Student: The target is a bacterial recombinase family protein, possibly just one domain: MADTKSSRVIGYACEDEEIALQVDALRNEGVSIIYMEKNDDLDLRPELDRCLASLTDGDTLIVYGIDRIAKSVRDFITVAVMASGLGASIRSLTQPVDTSGPAGALLVKVLKEVVALEERTLNGPLTERAVS

The starting binder is an antibody Fv: VH: EVQLQQSGPELVQPGASVKISCKTSGYTFTRHFMHWVKQSHGKSLEWIGGIKPKNGKTSYKQSFKDKATLTVDKSSSTAYMELNSLTSEDSAVYYCATSKFEYWGQGTLVTVSA VL: DILLTQSPAILSVSPGERVSFSCRASQSILFNLHWFQQRINGSPRLLIEYARVSVSGIPSRFSGSGSGTDFTLTINSVESEDIADYYCQQRYDLPLTFGSGTKLEIK

The two are predicted to dock like this:
């Protein structure tokens, strides 16, 4: 808690039809930098790679919406766990999603359990019973 | 549940072509890139290329550019890979896989007889 | 092309031992390194994404670490079901590439 490290607010945005809205919203939050992802044919995300590699303890990664950093709940969990492991958190401007603090840690844990439940009941055990 | 079901094994003569199918279910086919991977006996996995089902745009490893052709049929949620001018070096197991490689087909054995 | 070099080619250990698999990239790929398990006659199975994030349903004995060029997959206490080939993969740049694999054998 008595951490004196500089804490940054970092933006991540996708180049899409709403890029101006994303950038304006991120600037209003006082971001120190915006990593701007260009659309890639193989869903490669080189700017996300650079963004994650830059994160240090206390950083907050802000996105306009969850759909600008993830294509699925599992994808979001992966990014959130990566950020958390580096001491950072993710916050969305258009949804009530914030992975910081005890509430944020609980959110990620619940999402993990929901995904695991879906995979057991819909993809594994349920599939086995449905086939029989 | 996500399933990628590939067509069965192929025994073919040199110089022939083969077309392998990868029928998908349990996810939105057009939202995710489809990859194809080759595994020769005693060798590692080798990425062949991928295709974006929404618009059919492809990307190939250079060594497969003249060997493989990737296509999709959006109406049946099926991806295809055609291998042309087959030689014994093309004998391998071929896999389809989803964009983050979280789901794989069961593999299709292609054997090119002498 | 980004070359992934795995070592050793074969690991032979007793049940319950800790094992580590090495993967080295020919250039920095940041965290964009992923680990797969392939059992005999099976398809590859994704274990670890982005060097350190375990996929849902993967036993907790599997963990990953590293960044940049040097990466490690660790099995804390090997079980007989872990007999398989293990591959690393990068998705940092095209063409996508895999390592040559490490075969895990149980004594």
């Amino acid at each position: 808690m008595a951490d004196t490290k500089s804490s940054r607010v970092i933006g991540y945005a996708c180049e899409d039809e709403e890029i101006a809205l994303q950038v304006d919203a991120l600037r209003n939050e006082g971001v120190s930098i915006i990593y701007m992802e260009k659309n890639d044919d193989l869903d490669l995300r080189p700017e996300l790679d650079r963004c994650l590699a830059s994160l240090t303890d206390g950083d907050t990664l802000i996105v306009y919406g969850i759909d600008r950093i993830a294509k699925s709940v599992r994808d979001f969990i992966t990014v959130a766990v990566m950020a958390s492991g580096l001491g950072a958190s993710i916050r969305s401007l258009t949804q009530p999603v914030d992975t910081s603090g005890p509430a944020g840690a609980l959110l990620v844990k619940v999402l993990k359990e929901v995904v695991a439940l879906e995979e057991r009941t819909l993809n594994g055990p349920l599939t086995e019973r449905a086939v029989s | 549940e996500v399933q990628l079901q590939q067509s069965g094994p192929e025994l073919v003569q040199p110089g022939a072509s083969v077309k392998i199918s990868c029928k998908t279910s349990g996810y939105t086919f057009t939202r995710h890139f489809m990859h194809w991977v080759k595994q020769s006996h005693g060798k590692s996995l080798e990425w062949i290329g991928g295709i974006k089902p929404k618009n059919g745009k492809t990307s190939y490893k250079q060594s497969f550019k003249d060997k493989a052709t990737l296509t999709v049929d959006k109406s049946s949620s099926t991806a295809y890979m055609e291998l042309n001018s087959l030689t014994s070096e093309d004998s391998a197991v071929y896999y389809c896989a989803t964009s983050k490689f979280e789901y794989w087909g069961q593999g299709t054995l292609v054997t090119v007889s002498a | 092309d980004i070359l992934l070099t795995q070592s050793p080619a074969i690991l032979s250990v007793s049940p319950g031992e800790r094992v580590s698999f090495s993967c080295r990239a020919s250039q920095s790929i940041l965290f964009n390194l992923h680990w797969f398990q392939q059992r005999i006659n099976g398809s590859p199975r994704l274990l670890i994404e982005y060097a350190r994030v375990s996929v849902s349903g993967i036993p907790s004995r599997f963990s990953g670490s590293g960044s940049g060029t040097d990466f490690t997959l660790t099995i804390n206490s090997v079980e007989s079901e872990d007999i398989a080939d293990y591959y690393c993969q990068q998705r940092y740049d095209l063409p996508l590439t895999f390592g040559s694999g490490t075969k895990l054998e149980i004594k």

Where do they meet?

Tutor: The site includes an acidic target loop around Leu42, a helix carrying Asp49 and Ala53, and a helical stretch from Arg74 to Leu86. Numbering is sequential along each chain, and antibody residues are labelled heavy or light. All structures and outcomes here are computed predictions, untested by experiment.

Student: Heavy Lys57 only grazes target Asp41. Evaluate heavy Lys57→Asn: better binder, worse binder, or equivalent?

Tutor: A worse binder, by prediction, so the starting design remains the baseline. Asn makes no steady contact, and losing a positive charge near the acidic loop may be the cost.

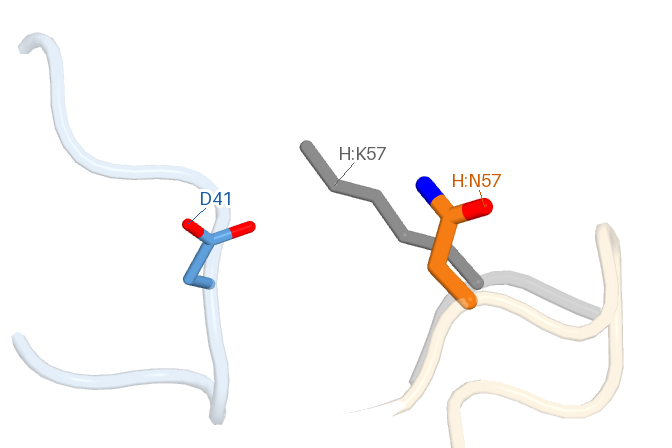
Heavy Lys57→Asn near target Asp41, with the old side chain gray, the new one orange and target residues blue. Throughout, dashed lines are the polar contacts of just the one model drawn; a bond that most other predictions lack is treated as absent in the text.

Student: Heavy Phe33 rests against target Asp41 and Leu42. If the baseline acquires heavy Phe33→Ile, which direction would binding move?

Tutor: Upward, the prediction says, and this becomes the baseline. Ile meets target Leu42 and Asp43, the pose shifts, and heavy Lys52 gains a salt bridge to Asp43. The smaller side chain may let the loop settle better.

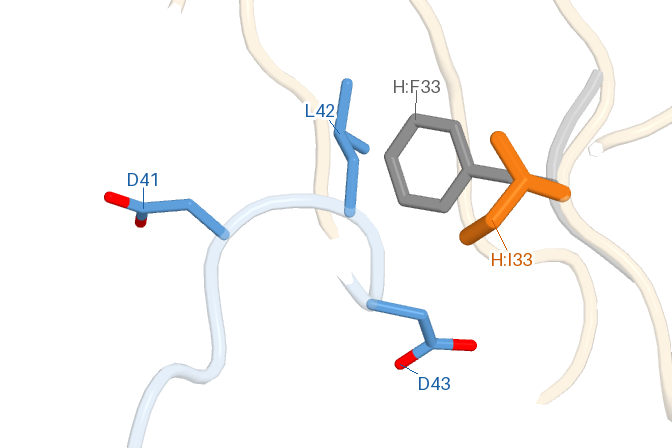
Heavy Phe33→Ile with target Asp41, Leu42 and Asp43.

Student: Light Leu30 lies against target Asp49, Arg50 and Ala53. True or false: light Leu30→Gly changes binding very little.

Tutor: False; predicted binding deteriorates sharply, so Leu stays. Gly merely brushes target Ala53. Light Arg52 gains contact with target Gly85, but that apparently cannot replace the lost packing.

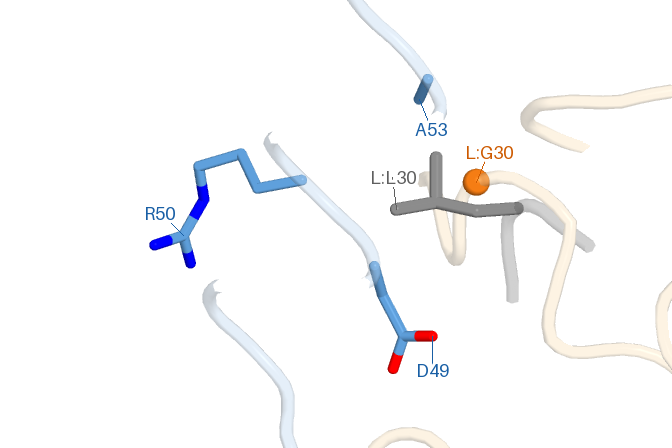
Light Leu30→Gly with target Asp49, Arg50 and Ala53.

Student: Light Arg52 touches target Met82. True or false: the light Arg52→Phe variant would outperform the baseline.

Tutor: False, the two are predicted to tie, and Arg stays. Phe also touches target Met82, while light Tyr92 loses contact with target Asp49. Either a ring or arginine's long chain seems adequate beside methionine.

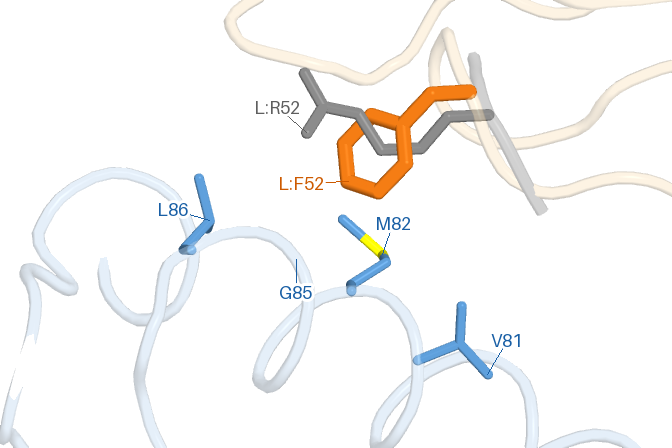
Light Arg52→Phe with target Val81, Met82, Gly85 and Leu86.

Student: Light Tyr50 sits against target Thr78 and Met82. Is light Tyr50→Phe better, worse, or equivalent?

Tutor: A far worse binder in the prediction, so Tyr stays. Phe keeps both contacts, though heavy Glu102 loses contact with target Arg74. The hydroxyl appears important, but the contacts do not show why.

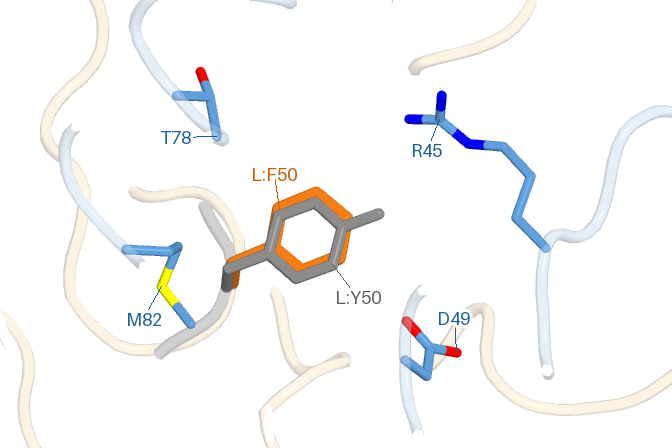
Light Tyr50→Phe with target Arg45, Asp49, Thr78 and Met82.

Student: Heavy Lys52 forms salt bridges with target Asp40 and Asp43, hydrogen-bonds to Asp40's backbone and touches Leu42. Light Phe31 contacts target Ala53, Met82 and Leu86. With heavy Lys52→Leu and light Phe31→Arg together, where would binding move?

Tutor: Steeply downward, as modelled, and neither is kept. No reliable pose emerges. Removing salt bridges and putting charge on a hydrophobic patch could both hurt, but this trial cannot separate them.

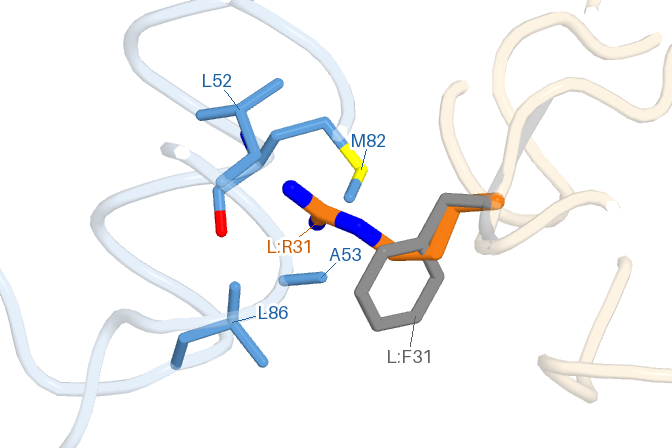
Light Phe31→Arg, overlaid on the baseline pose, with target Leu52, Ala53, Met82 and Leu86.

Student: Heavy Lys100 forms a salt bridge with target Asp75, near the like-charged Arg45. Light Asn32 hydrogen-bonds to target Asp49. True or false: heavy Lys100→Arg plus light Asn32→His changes binding very little.

Tutor: False; predicted binding deteriorates greatly, and the baseline stands. The antibody cannot be placed with confidence. Either bulkier residue might disrupt these polar contacts.

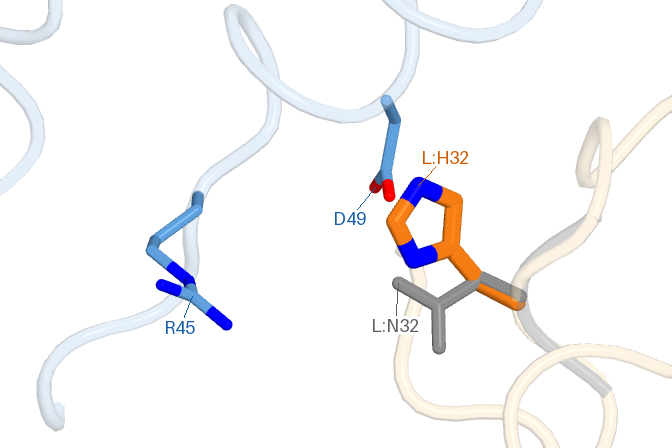
Light Asn32→His, overlaid on the baseline pose, with target Arg45 and Asp49.

Student: Light Glu49, in the framework, makes a salt bridge to target Arg74 and a hydrogen bond to Thr78. True or false: light Glu49→Tyr would outperform the baseline.

Tutor: False, it is expected to underperform badly, so Glu stays. Tyr touches both target residues but makes neither polar bond, which probably explains the drop. Heavy Glu102 also loses contact with target Arg74, and light Arg52 with target Met82.

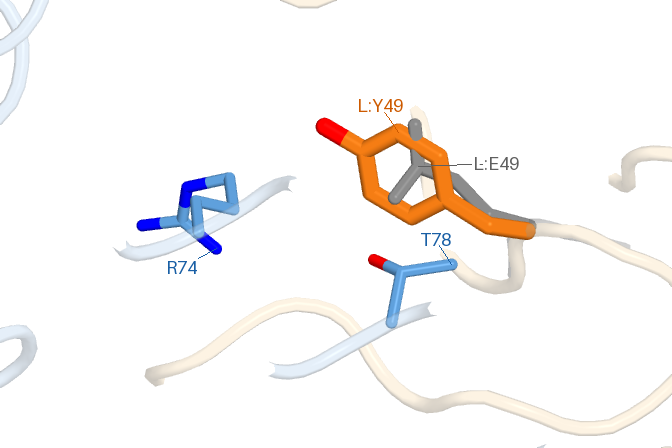
Light Glu49→Tyr with target Arg74 and Thr78.

Student: Heavy Gly50 just reaches target Leu42, and light Leu30 covers target Asp49, Arg50 and Ala53. Evaluate heavy Gly50→Ile with light Leu30→Arg: better, worse, or equivalent?

Tutor: A much worse predicted binder, so both are dropped. There is no dependable pose to inspect. Ile might crowd the loop, or Arg might repel target Arg50.

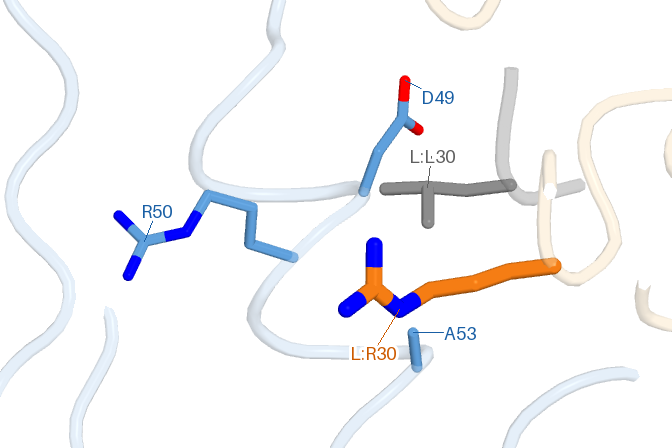
Light Leu30→Arg with target Asp49, Arg50 and Ala53.

Student: Light Leu30 still has those contacts, and light Arg52 touches target Met82. Suppose the baseline acquires light Leu30→Met and light Arg52→Pro: which way would binding go?

Tutor: Far downward, by prediction, and neither carries forward. Met keeps target Asp49 and Ala53 but loses Arg50, Pro has no stable contact, and heavy Glu102 leaves target Arg74. Proline may distort its loop, though either replacement could be responsible.

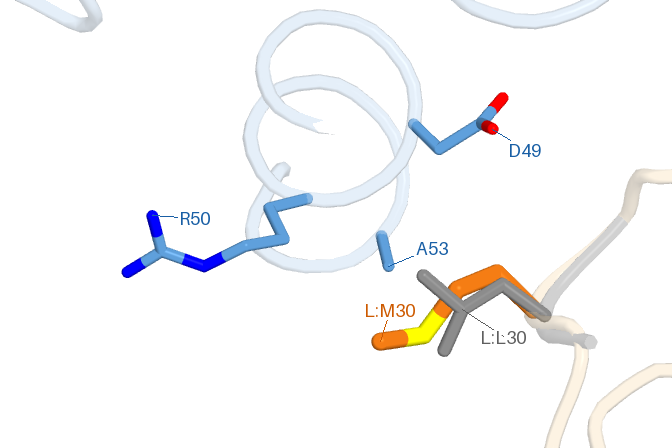
Light Leu30→Met with target Asp49, Arg50 and Ala53.

Student: Light Asn32 hydrogen-bonds to target Asp49. True or false: light Asn32→Glu changes binding very little.

Tutor: False; computed binding deteriorates severely, so Asn stays. Glu puts a negative charge beside target Asp49, probably trading the hydrogen bond for repulsion. The pose shifts: light Tyr50 gains a hydrogen bond to target Arg45, light Ser56 loses one to target Glu119, and light Tyr92 leaves target Asp49.

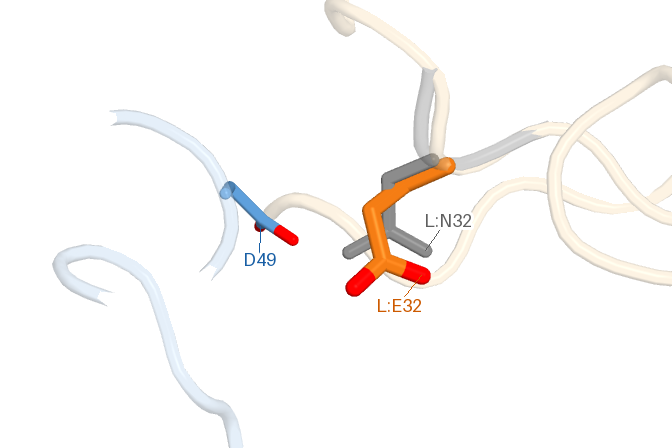
Light Asn32→Glu with target Asp49.

Student: Heavy His32 has no consistent target contact. True or false: the heavy His32→Tyr variant would outperform the baseline.

Tutor: True, it is predicted to outperform it, and it becomes the baseline. Tyr rests against target Lys71 and hydrogen-bonds to its backbone. That longer reach seems to outweigh losing the hydrogen bond between light Ser56 and target Glu119.

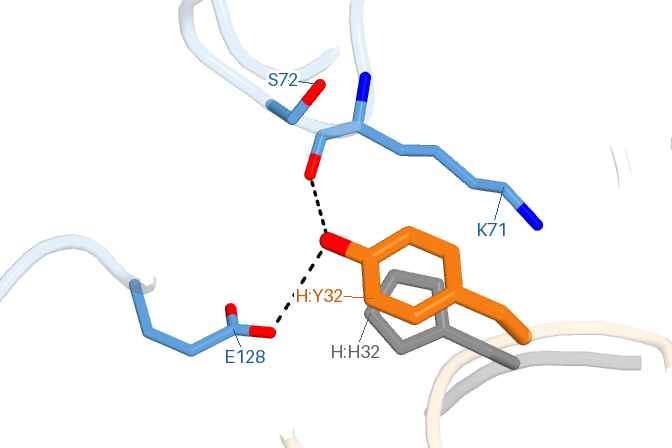
Heavy His32→Tyr with target Lys71, Ser72 and Glu128.

Student: On this baseline, light Arg52 still touches target Met82. Evaluate light Arg52→Phe here: better, worse, or equivalent?

Tutor: Equivalent in predicted binding, so Arg remains. Phe keeps the contact, and light Glu49 gains a salt bridge to target Arg74. Again, the ring seems to offer no net advantage.

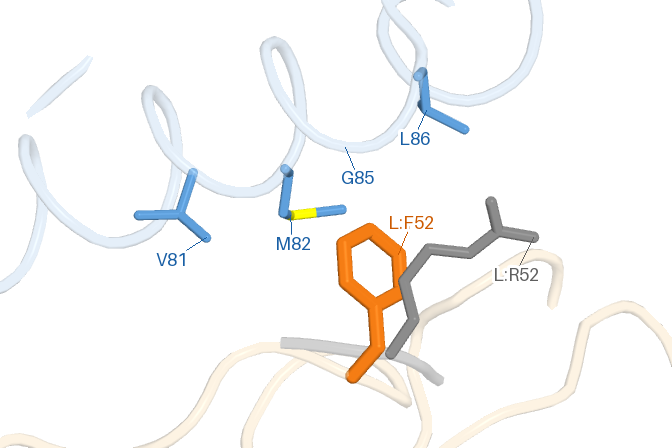
Light Arg52→Phe with target Val81, Met82, Gly85 and Leu86.

Student: Light Phe31 now contacts target Leu52, Ala53, Met82 and Leu86, and light Leu94 meets target Leu44. Given light Phe31→Tyr and light Leu94→Ala, where would binding move?

Tutor: Upward, as modelled, and both join the baseline. Tyr keeps those contacts except target Leu52, while Ala only skims target Leu42 and Leu44. Heavy Lys52 gains a hydrogen bond to target Asp40's backbone, and both it and heavy Lys57 now touch target Asp41. A closer fit to the acidic loop may help, but neither replacement can be credited alone.

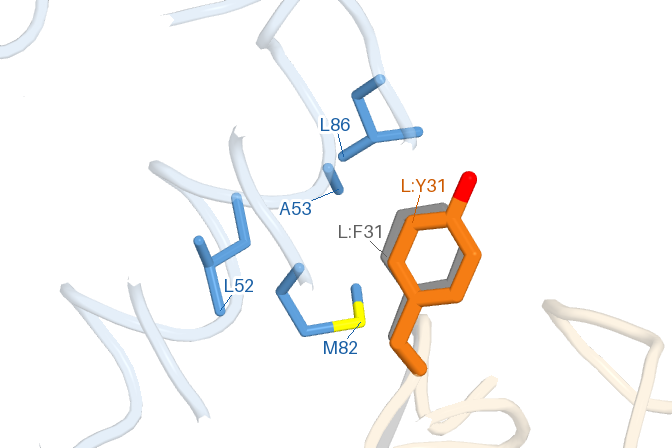
Light Phe31→Tyr with target Leu52, Ala53, Met82 and Leu86.

Student: Light Tyr92 leans on target Asp49. True or false: light Tyr92→Lys changes binding very little.

Tutor: True, according to the prediction, and Tyr stays. Lys only brushes target Leu44 and Asp49, forming no salt bridge. Perhaps this contact contributes little.

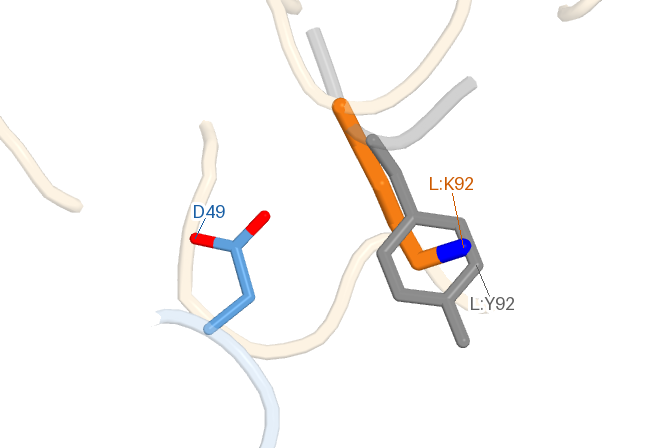
Light Tyr92→Lys with target Asp49.

Student: Which design is best overall?

Tutor: The one carrying heavy His32→Tyr, heavy Phe33→Ile, light Phe31→Tyr and light Leu94→Ala. It has a confidently modelled interface and is predicted to bind far better than the start: VH: EVQLQQSGPELVQPGASVKISCKTSGYTFTRYIMHWVKQSHGKSLEWIGGIKPKNGKTSYKQSFKDKATLTVDKSSSTAYMELNSLTSEDSAVYYCATSKFEYWGQGTLVTVSA VL: DILLTQSPAILSVSPGERVSFSCRASQSILYNLHWFQQRINGSPRLLIEYARVSVSGIPSRFSGSGSGTDFTLTINSVESEDIADYYCQQRYDAPLTFGSGTKLEIK

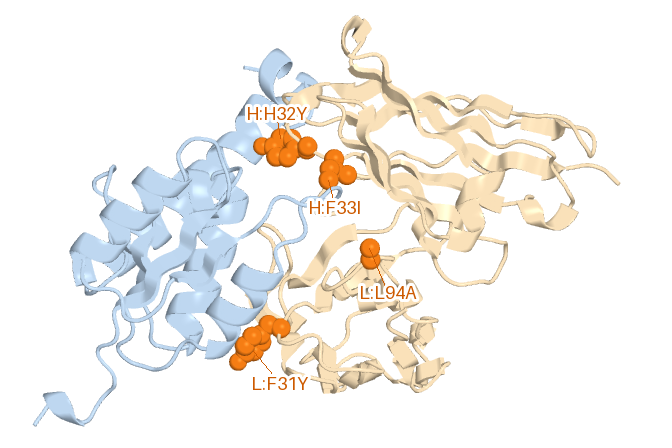
The final complex, target pale blue and binder pale orange, with side chains that differ from the start as orange spheres.

Student: What does this target want from a binder?

Tutor: At the target's acidic loop, the predictions favor positive charges, heavy Lys52 and Lys57, with a compact hydrophobic heavy Ile33 against target Leu42. Heavy Tyr32 adds a hydrogen bond to target Lys71's backbone.

Along the helices, they favor hydrophobic packing from light Leu30 and aromatic rings around target Met82: light Tyr50, hydroxyl included, and light Tyr31, favored in combination with light Ala94. They also favor matched polar partners: neutral light Asn32 for target Asp49, acidic light Glu49 near target Arg74 and Thr78, and possibly heavy Lys100 for target Asp75.

Light position 52 tolerates Phe, and light position 92 tolerates Lys. The predictions argue against stripping away light Leu30's side chain, placing negative charge beside target Asp49, or trading light Glu49's polar bonds for aromatic bulk.